# Fitting a nanobody to protein C10

A tyrosine sits on one helix of protein C10 from Hyalella azteca, amid a patch of methionine, valine and leucine with charged residues along one edge. Here we mutate a 112-residue nanobody aimed at that patch. A prediction model supplies every structure and binding outcome; nothing is measured.

Target sequence, possibly one domain of the protein: MAKPVKLTCAQAKECLTTVLDWVRDDAARDAGVAELVPPGSVEEAREAAGNDMVALMTRVYPIIATLTSAAIVPLGYPKDGSGVLQFERAVQSLLPQDAELARLHSELRSYYLPAVVFPPPHSTSPNP

Starting nanobody: EVQLVESGGGLVQAGGSLRLSCVASGIDFGIEFMAWYRQPPGNERDWVATIFFETAYPADSVKGRFTVSRDNAKNTLYLQMNSLEPEDTATYYCWDFLLDIWGQGTLVTVSS

Numbering runs sequentially along each chain, rather than by an antibody scheme. Each round mutates the parent, the best design so far, and is judged against it. CDR1, CDR2 and CDR3 are the nanobody's binding loops.

## Round 1: Phe33Leu and Leu98Ile

Does this pair gain or lose affinity?

Result: It loses predicted affinity. In the parent, Phe33 of CDR1 rests on target Met57 and Tyr61, and Leu98 of CDR3 on target Gly81, Ser82 and Leu85. The variant has no reliable pose. Both replacements stay hydrophobic, so shape probably matters, though either could be responsible.

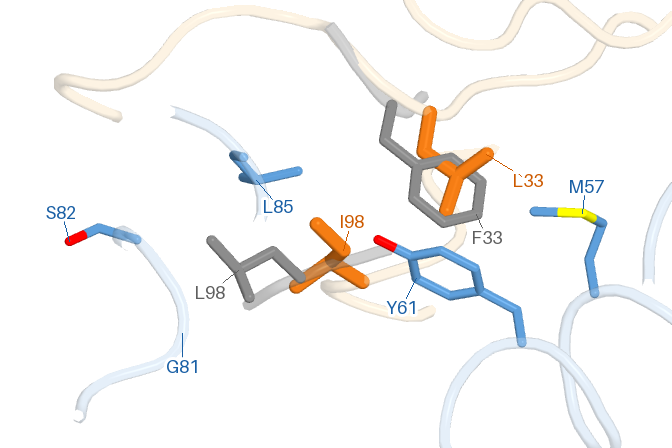
Phe33Leu and Leu98Ile near target Met57, Tyr61 and Leu85, with old side chains gray, new ones orange and target residues blue. Dashes in these pictures mark polar contacts in a single prediction; the discussion ignores those that don't recur across predictions.

## Round 2: Phe29Ser

Is complex formation favoured or disfavoured by Phe29Ser?

Result: Favoured, the model predicts. This CDR1 position trades packing against target Ser82 and Leu85 for a backbone hydrogen bond to target Arg89, while binder Phe97 loses touch with target Pro62. A smaller residue may let the loop settle more comfortably. Ser29 joins the parent.

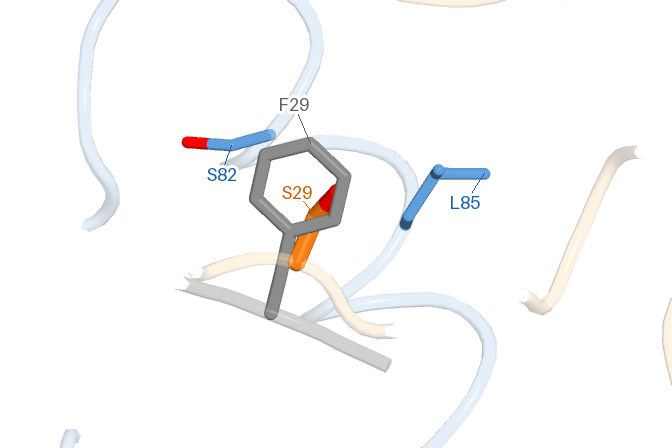
Phe29Ser beside target Ser82 and Leu85.

## Round 3: Thr55Asn and Phe97Arg

In which direction do these mutations push binding?

Result: Sharply downward in the prediction, with no dependable pose. Thr55 of CDR2 only grazes target Arg109, whereas Phe97 of CDR3 lies on target Met57 and Tyr61. Putting a charge on that oily surface is a plausible cause, but Asn55 may contribute.

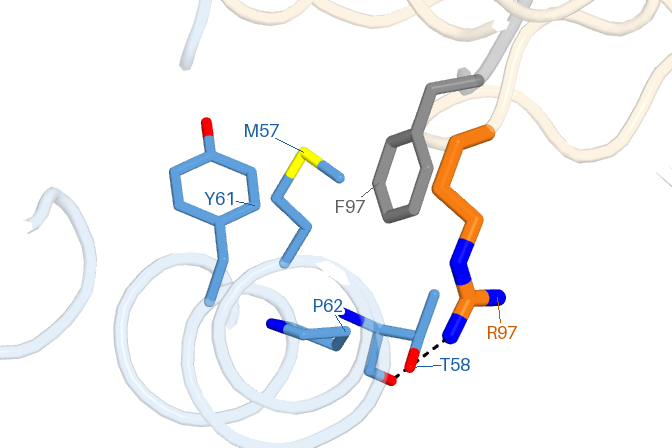
Phe97Arg with target Met57, Thr58, Tyr61 and Pro62.

## Round 4: Phe52Ile

Does Phe52Ile weaken or strengthen the binder's grip?

Result: It greatly weakens the modelled grip. Phe52 of CDR2 nestles among target Tyr61, Glu88, Arg109, Tyr112 and Leu113. With isoleucine, no convincing complex emerges, perhaps because a short, branched side chain cannot fill the space of a flat ring.

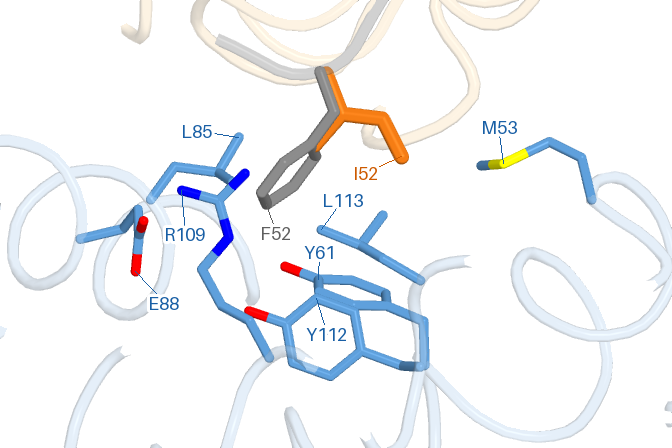
Phe52Ile laid onto the parent's pose, among target Tyr61, Glu88, Arg109, Tyr112 and Leu113.

## Round 5: Glu32Tyr

Does Glu32Tyr weaken or strengthen association with the target?

Result: It weakens the computed association severely. Glu32 of CDR1 leans on target Arg89 and forms a salt bridge with it. Neutral tyrosine cannot supply that charge pairing, which may be why this variant finds no settled pose.

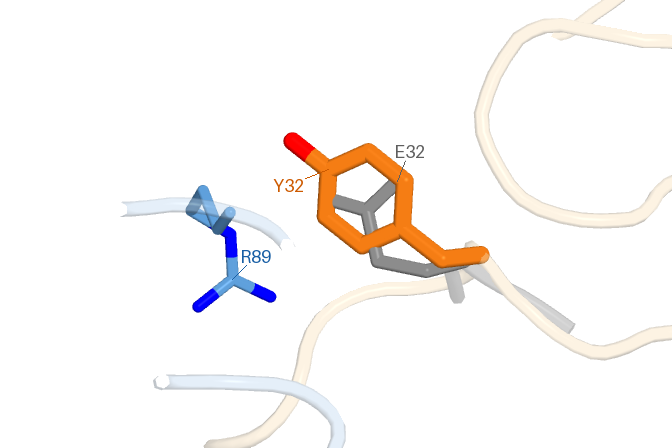
Glu32Tyr superimposed on the parent's pose, beside target Arg89.

## Round 6: Thr55Lys

Does the Thr55Lys variant gain or lose affinity?

Result: It loses much of its predicted affinity, and its placement is uncertain. Thr55's faint contact with target Arg109 hardly explains so large a drop. Repulsion between lysine and arginine is possible, as is a disturbed CDR2 loop.

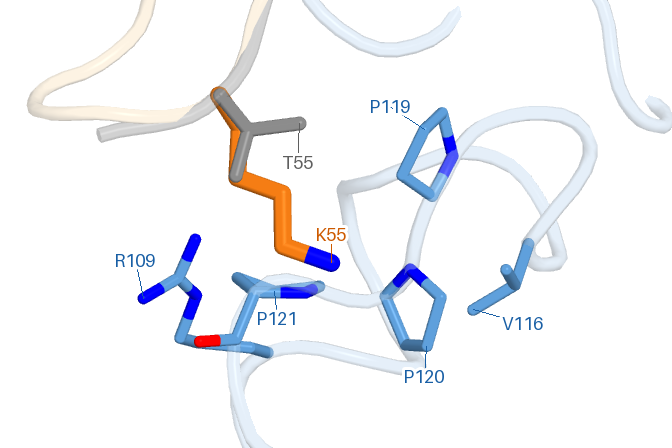
Thr55Lys laid onto the parent's pose, near target Arg109 and Val116.

## Round 7: Glu54Ile

Is complex formation favoured or disfavoured by Glu54Ile?

Result: Strongly disfavoured in the model. Glu54 of CDR2 makes a hydrogen bond to target Gln92 and a salt bridge to target Arg109. Isoleucine's side chain can do neither, and the variant does not dock reliably. This polar edge appears to suit an acid.

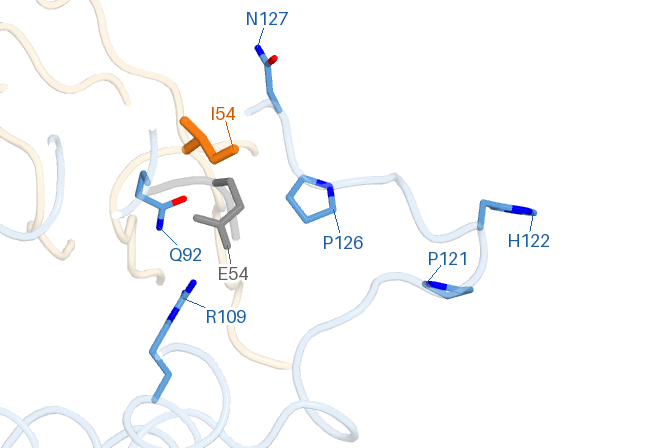
Glu54Ile with target Gln92 and Arg109.

## Round 8: Ser29Arg and Ala56Lys

Which way does this pair push binding?

Result: Far downward, by prediction, leaving no trustworthy pose. Ser29's backbone bonds to target Arg89, while Ala56 of CDR2 has no steady partner. Two added positive charges may be unwelcome at an arginine-bearing site, but their effects cannot be separated.

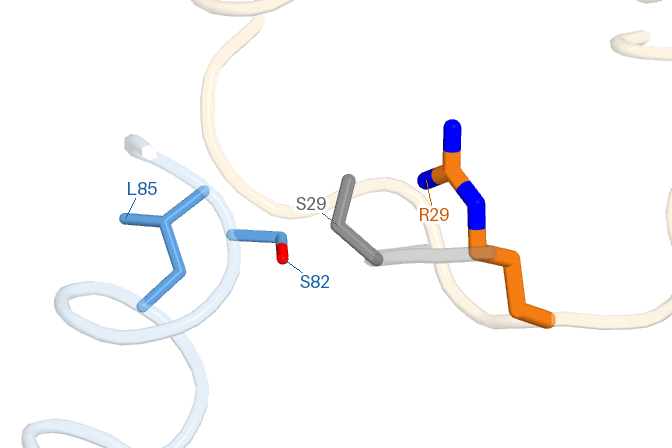
Ser29Arg overlaid on the parent's pose, near target Ser82 and Leu85.

## Round 9: Ser29Leu and Phe33Trp

Do these mutations loosen or tighten the grip?

Result: They loosen the predicted grip considerably. Both add bulk to CDR1, where Ser29 bonds to target Arg89 and Phe33 meets target Met57 and Tyr61. Crowding at either position could explain why the model cannot place the variant with confidence.

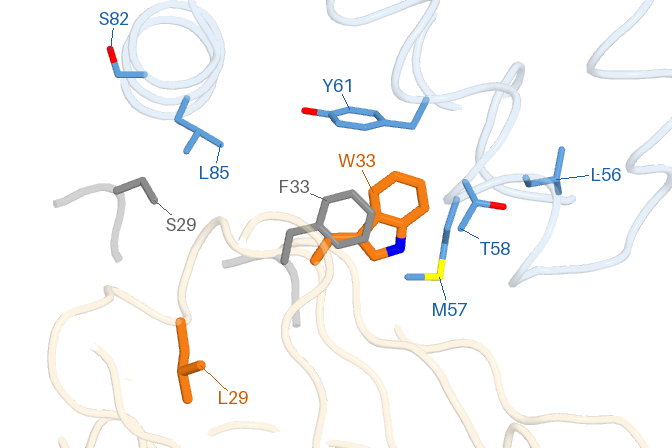
Ser29Leu and Phe33Trp near target Met57, Tyr61, Ser82 and Leu85.

## Round 10: Glu32Tyr and Thr50Val

Does this pair weaken or strengthen association?

Result: It strengthens the modelled association, and the pose shifts. Position 32 gives up its salt bridge to target Arg89 and packs on target Leu85. Position 50, in CDR2, moves from target Met53 to Val54.

Elsewhere, binder Ser29 loses its bond to target Arg89 but touches target Gly81. Binder Phe52 gains target Met57, and Phe53 gains target Tyr61. Meanwhile, binder Phe33 and framework Trp47 leave target Met57 and Met53, respectively.

Glu32Tyr alone fares badly on this same parent, so Val50 changes how tyrosine is received. Swapping threonine's hydroxyl for a methyl may favour a more hydrophobic seating with room for the ring. Both mutations carry forward.

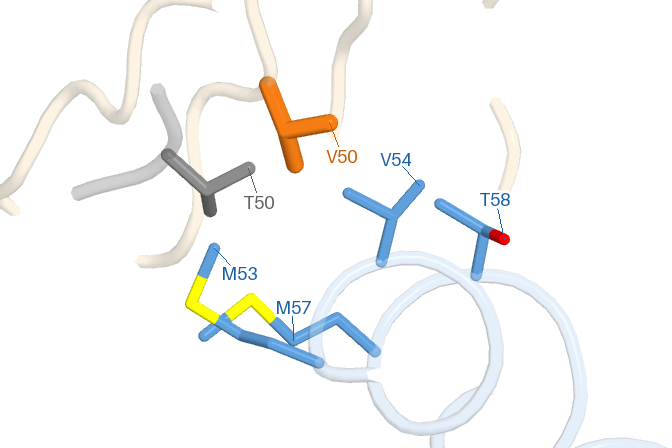
Thr50Val with target Met53, Val54, Met57 and Thr58.

## Round 11: Phe53Leu and Phe97Met

Is affinity gained or lost with this pair?

Result: Lost, and heavily, in the prediction. Phe53 of CDR2 spans target Tyr61, Leu85 and Glu88, while Phe97 now covers target Met57 and Thr58. With both rings gone, no reliable pose remains. This round alone cannot say which matters more.

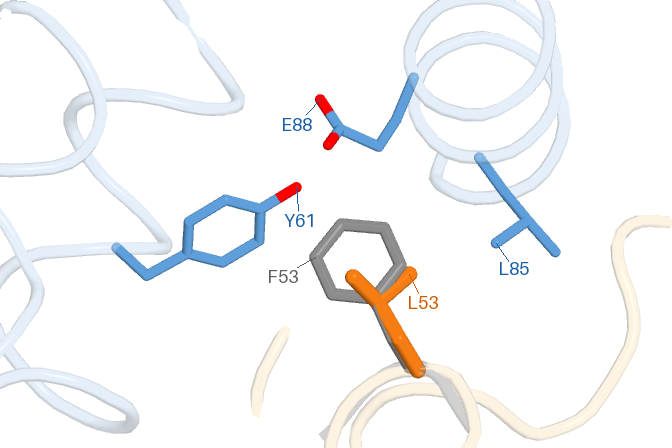
Phe53Leu laid onto the parent's pose, beside target Tyr61, Leu85 and Glu88.

## Round 12: Phe52Ile and Ala56Ile

Do these mutations favour or disfavour the complex?

Result: They strongly disfavour the computed complex, whose pose becomes uncertain. Phe52 now sits against target Met57, Tyr61 and Tyr112, and Ala56 has no steady contact. Given round 4, the missing ring is the likelier cause.

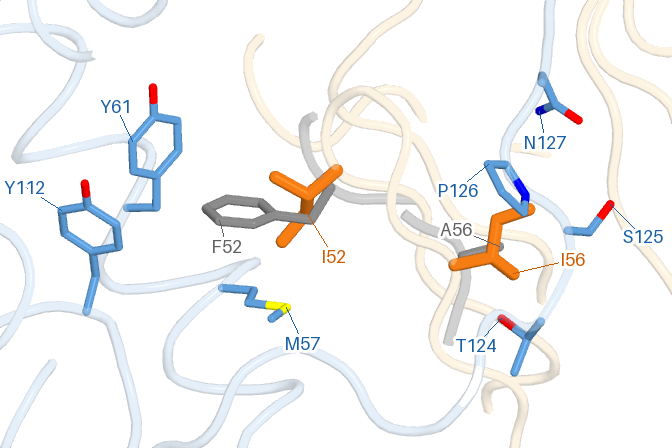
Phe52Ile and Ala56Ile overlaid on the parent's pose, with target Met57, Tyr61 and Tyr112.

## Round 13: Tyr57Gln and Phe97Asn

In which direction does this pair move binding?

Result: Steeply downward, the model says, with no credible pose. Binder Tyr57, in CDR2, lies on target Met53 and Met57, and Phe97 on target Met57 and Thr58. Polar amides probably cover methionines less well than rings do, though neither mutation is tested alone.

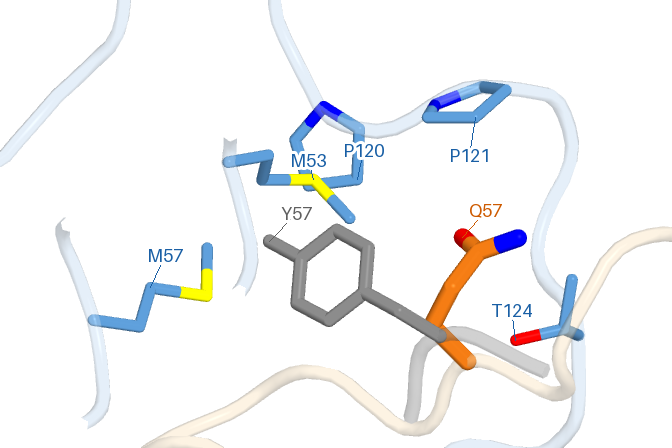
Tyr57Gln superimposed on the parent's pose, near target Met53 and Met57.

## Round 14: Val50Ala

Does Val50Ala weaken or strengthen the grip?

Result: It weakens the predicted grip drastically. Val50 presses against target Val54, and trimming it to alanine leaves no dependable pose. The interface seems to need more hydrophobic volume here than one methyl group provides.

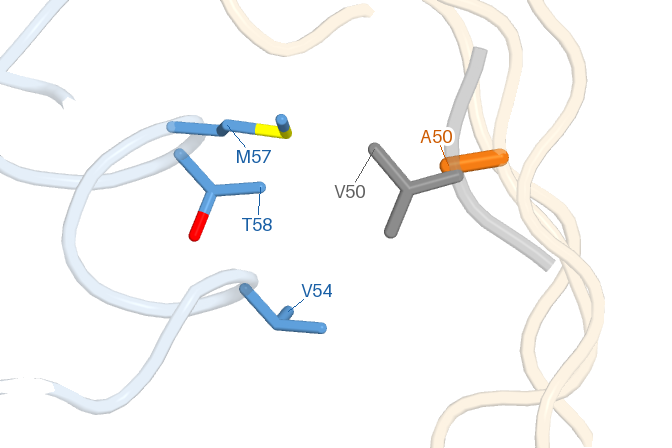
Val50Ala laid onto the parent's pose, beside target Val54, Met57 and Thr58.

## Round 15: Phe53Leu and Ala56Ile

Does this variant associate more weakly or more strongly?

Result: Neither; predicted association is about the same. Leu53 keeps target Glu88 but loses target Tyr61 and Leu85, and Ile56 finds no steady partner. The pose shifts, bringing binder Tyr32 onto target Arg89 and Val50 onto target Met57, which may compensate.

The parent stays. Since both mutations are tolerated here, suspicion falls more heavily on Phe97Met in round 11 and Phe52Ile in round 12.

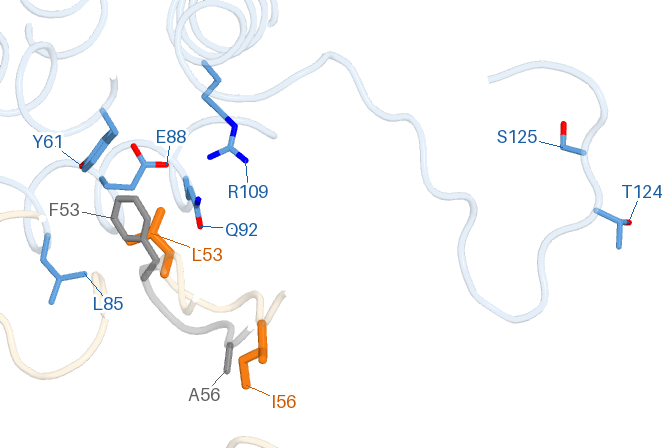
Phe53Leu and Ala56Ile with target Tyr61, Leu85 and Glu88.

## Round 16: Tyr32Thr and Ala56Tyr

Does this variant gain or lose affinity?

Result: It loses a great deal of computed affinity. Thr32 still touches target Leu85, and Tyr56, like alanine, makes no steady contact. In a shifted pose, binder Trp47, Val50 and Phe52 gain target Met53, Met57 and Leu113, respectively, while Ser29 leaves target Ser82. These contacts do not explain the drop, though threonine offers less surface than tyrosine.

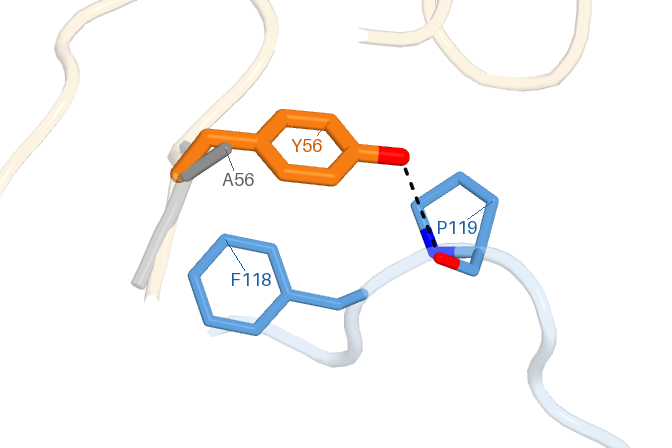
Ala56Tyr near target Phe118 and Pro119, with the parent laid onto the new pose.

## Round 17: Val50Leu and Ala56Asn

Is complex formation favoured or disfavoured by this pair?

Result: Favoured in the prediction. Leu50 reaches target Met57, where valine touches target Val54, and position 56 still lacks a steady partner. Leucine's longer hydrophobic side chain is the likelier source of the gain, but asparagine could help indirectly. Both enter the parent.

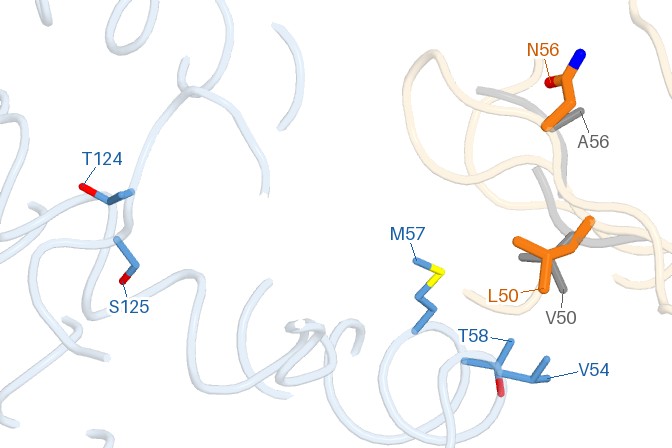
Val50Leu and Ala56Asn with target Val54, Met57 and Thr58.

## Round 18: Phe53Gln and Phe97Leu

Which way do these mutations push binding?

Result: Far downward in the model, with no secure pose. Phe53 packs against target Tyr61, Leu85 and Glu88, and Phe97 against target Met57 and Thr58. Either glutamine's polarity or leucine's smaller surface could be the cause.

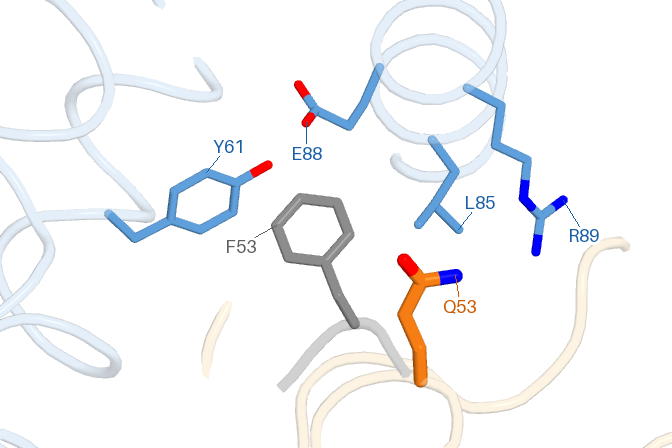
Phe53Gln overlaid on the parent's pose, near target Tyr61, Leu85, Glu88 and Arg89.

## The best design

The round 17 design is the best overall, carrying Phe29Ser, Glu32Tyr, Thr50Leu and Ala56Asn. Its predicted binding is far better than the starting nanobody's, and its interface is modelled with confidence.

Final sequence: EVQLVESGGGLVQAGGSLRLSCVASGIDSGIYFMAWYRQPPGNERDWVALIFFETNYPADSVKGRFTVSRDNAKNTLYLQMNSLEPEDTATYYCWDFLLDIWGQGTLVTVSS

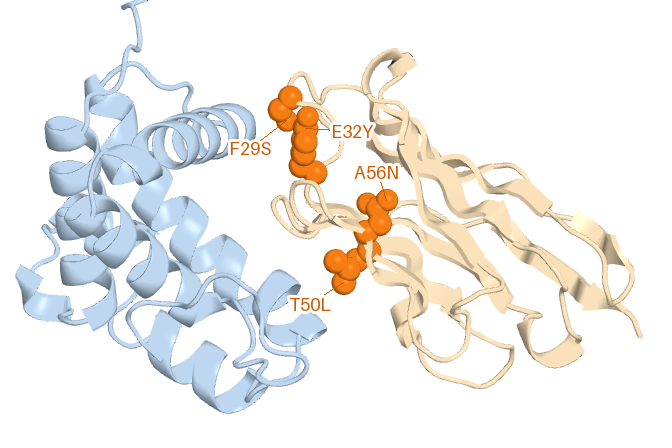
The final complex, with the target pale blue, the binder pale orange and side chains that differ from the start as orange spheres.

## What this target wants

The predictions favour hydrophobic, largely aromatic cover for the helical patch around target Met57 and Tyr61. Binder Phe52 touches both, along with target Tyr112, and has the clearest case for keeping its ring. Phe97 covers target Met57 and Thr58; every variant replacing it fares much worse, though always with a second mutation. Position 50 favours a substantial aliphatic residue, with leucine in the best design.

Around that core, binder Phe33, Phe53 and Leu98 meet target Tyr61, while Trp47 and Tyr57 cover target Met53, and Trp95 touches target Thr58. Position 53 can accept leucine, at least alongside Ile56.

At the edge, the predictions favour a small serine at binder position 29 and an acid at 54, which finally pairs with target Arg89. Tyr32 packs on target Leu85 and hydrogen-bonds to that arginine, but appears only in successful combinations with valine or leucine at 50.

The model argues against isoleucine at binder positions 52 or 54, alanine at 50 and lysine at 55. Paired mutations also suggest avoiding added positive charge, extra bulk at 29 and 33, and polar replacements for the rings covering the target's methionines.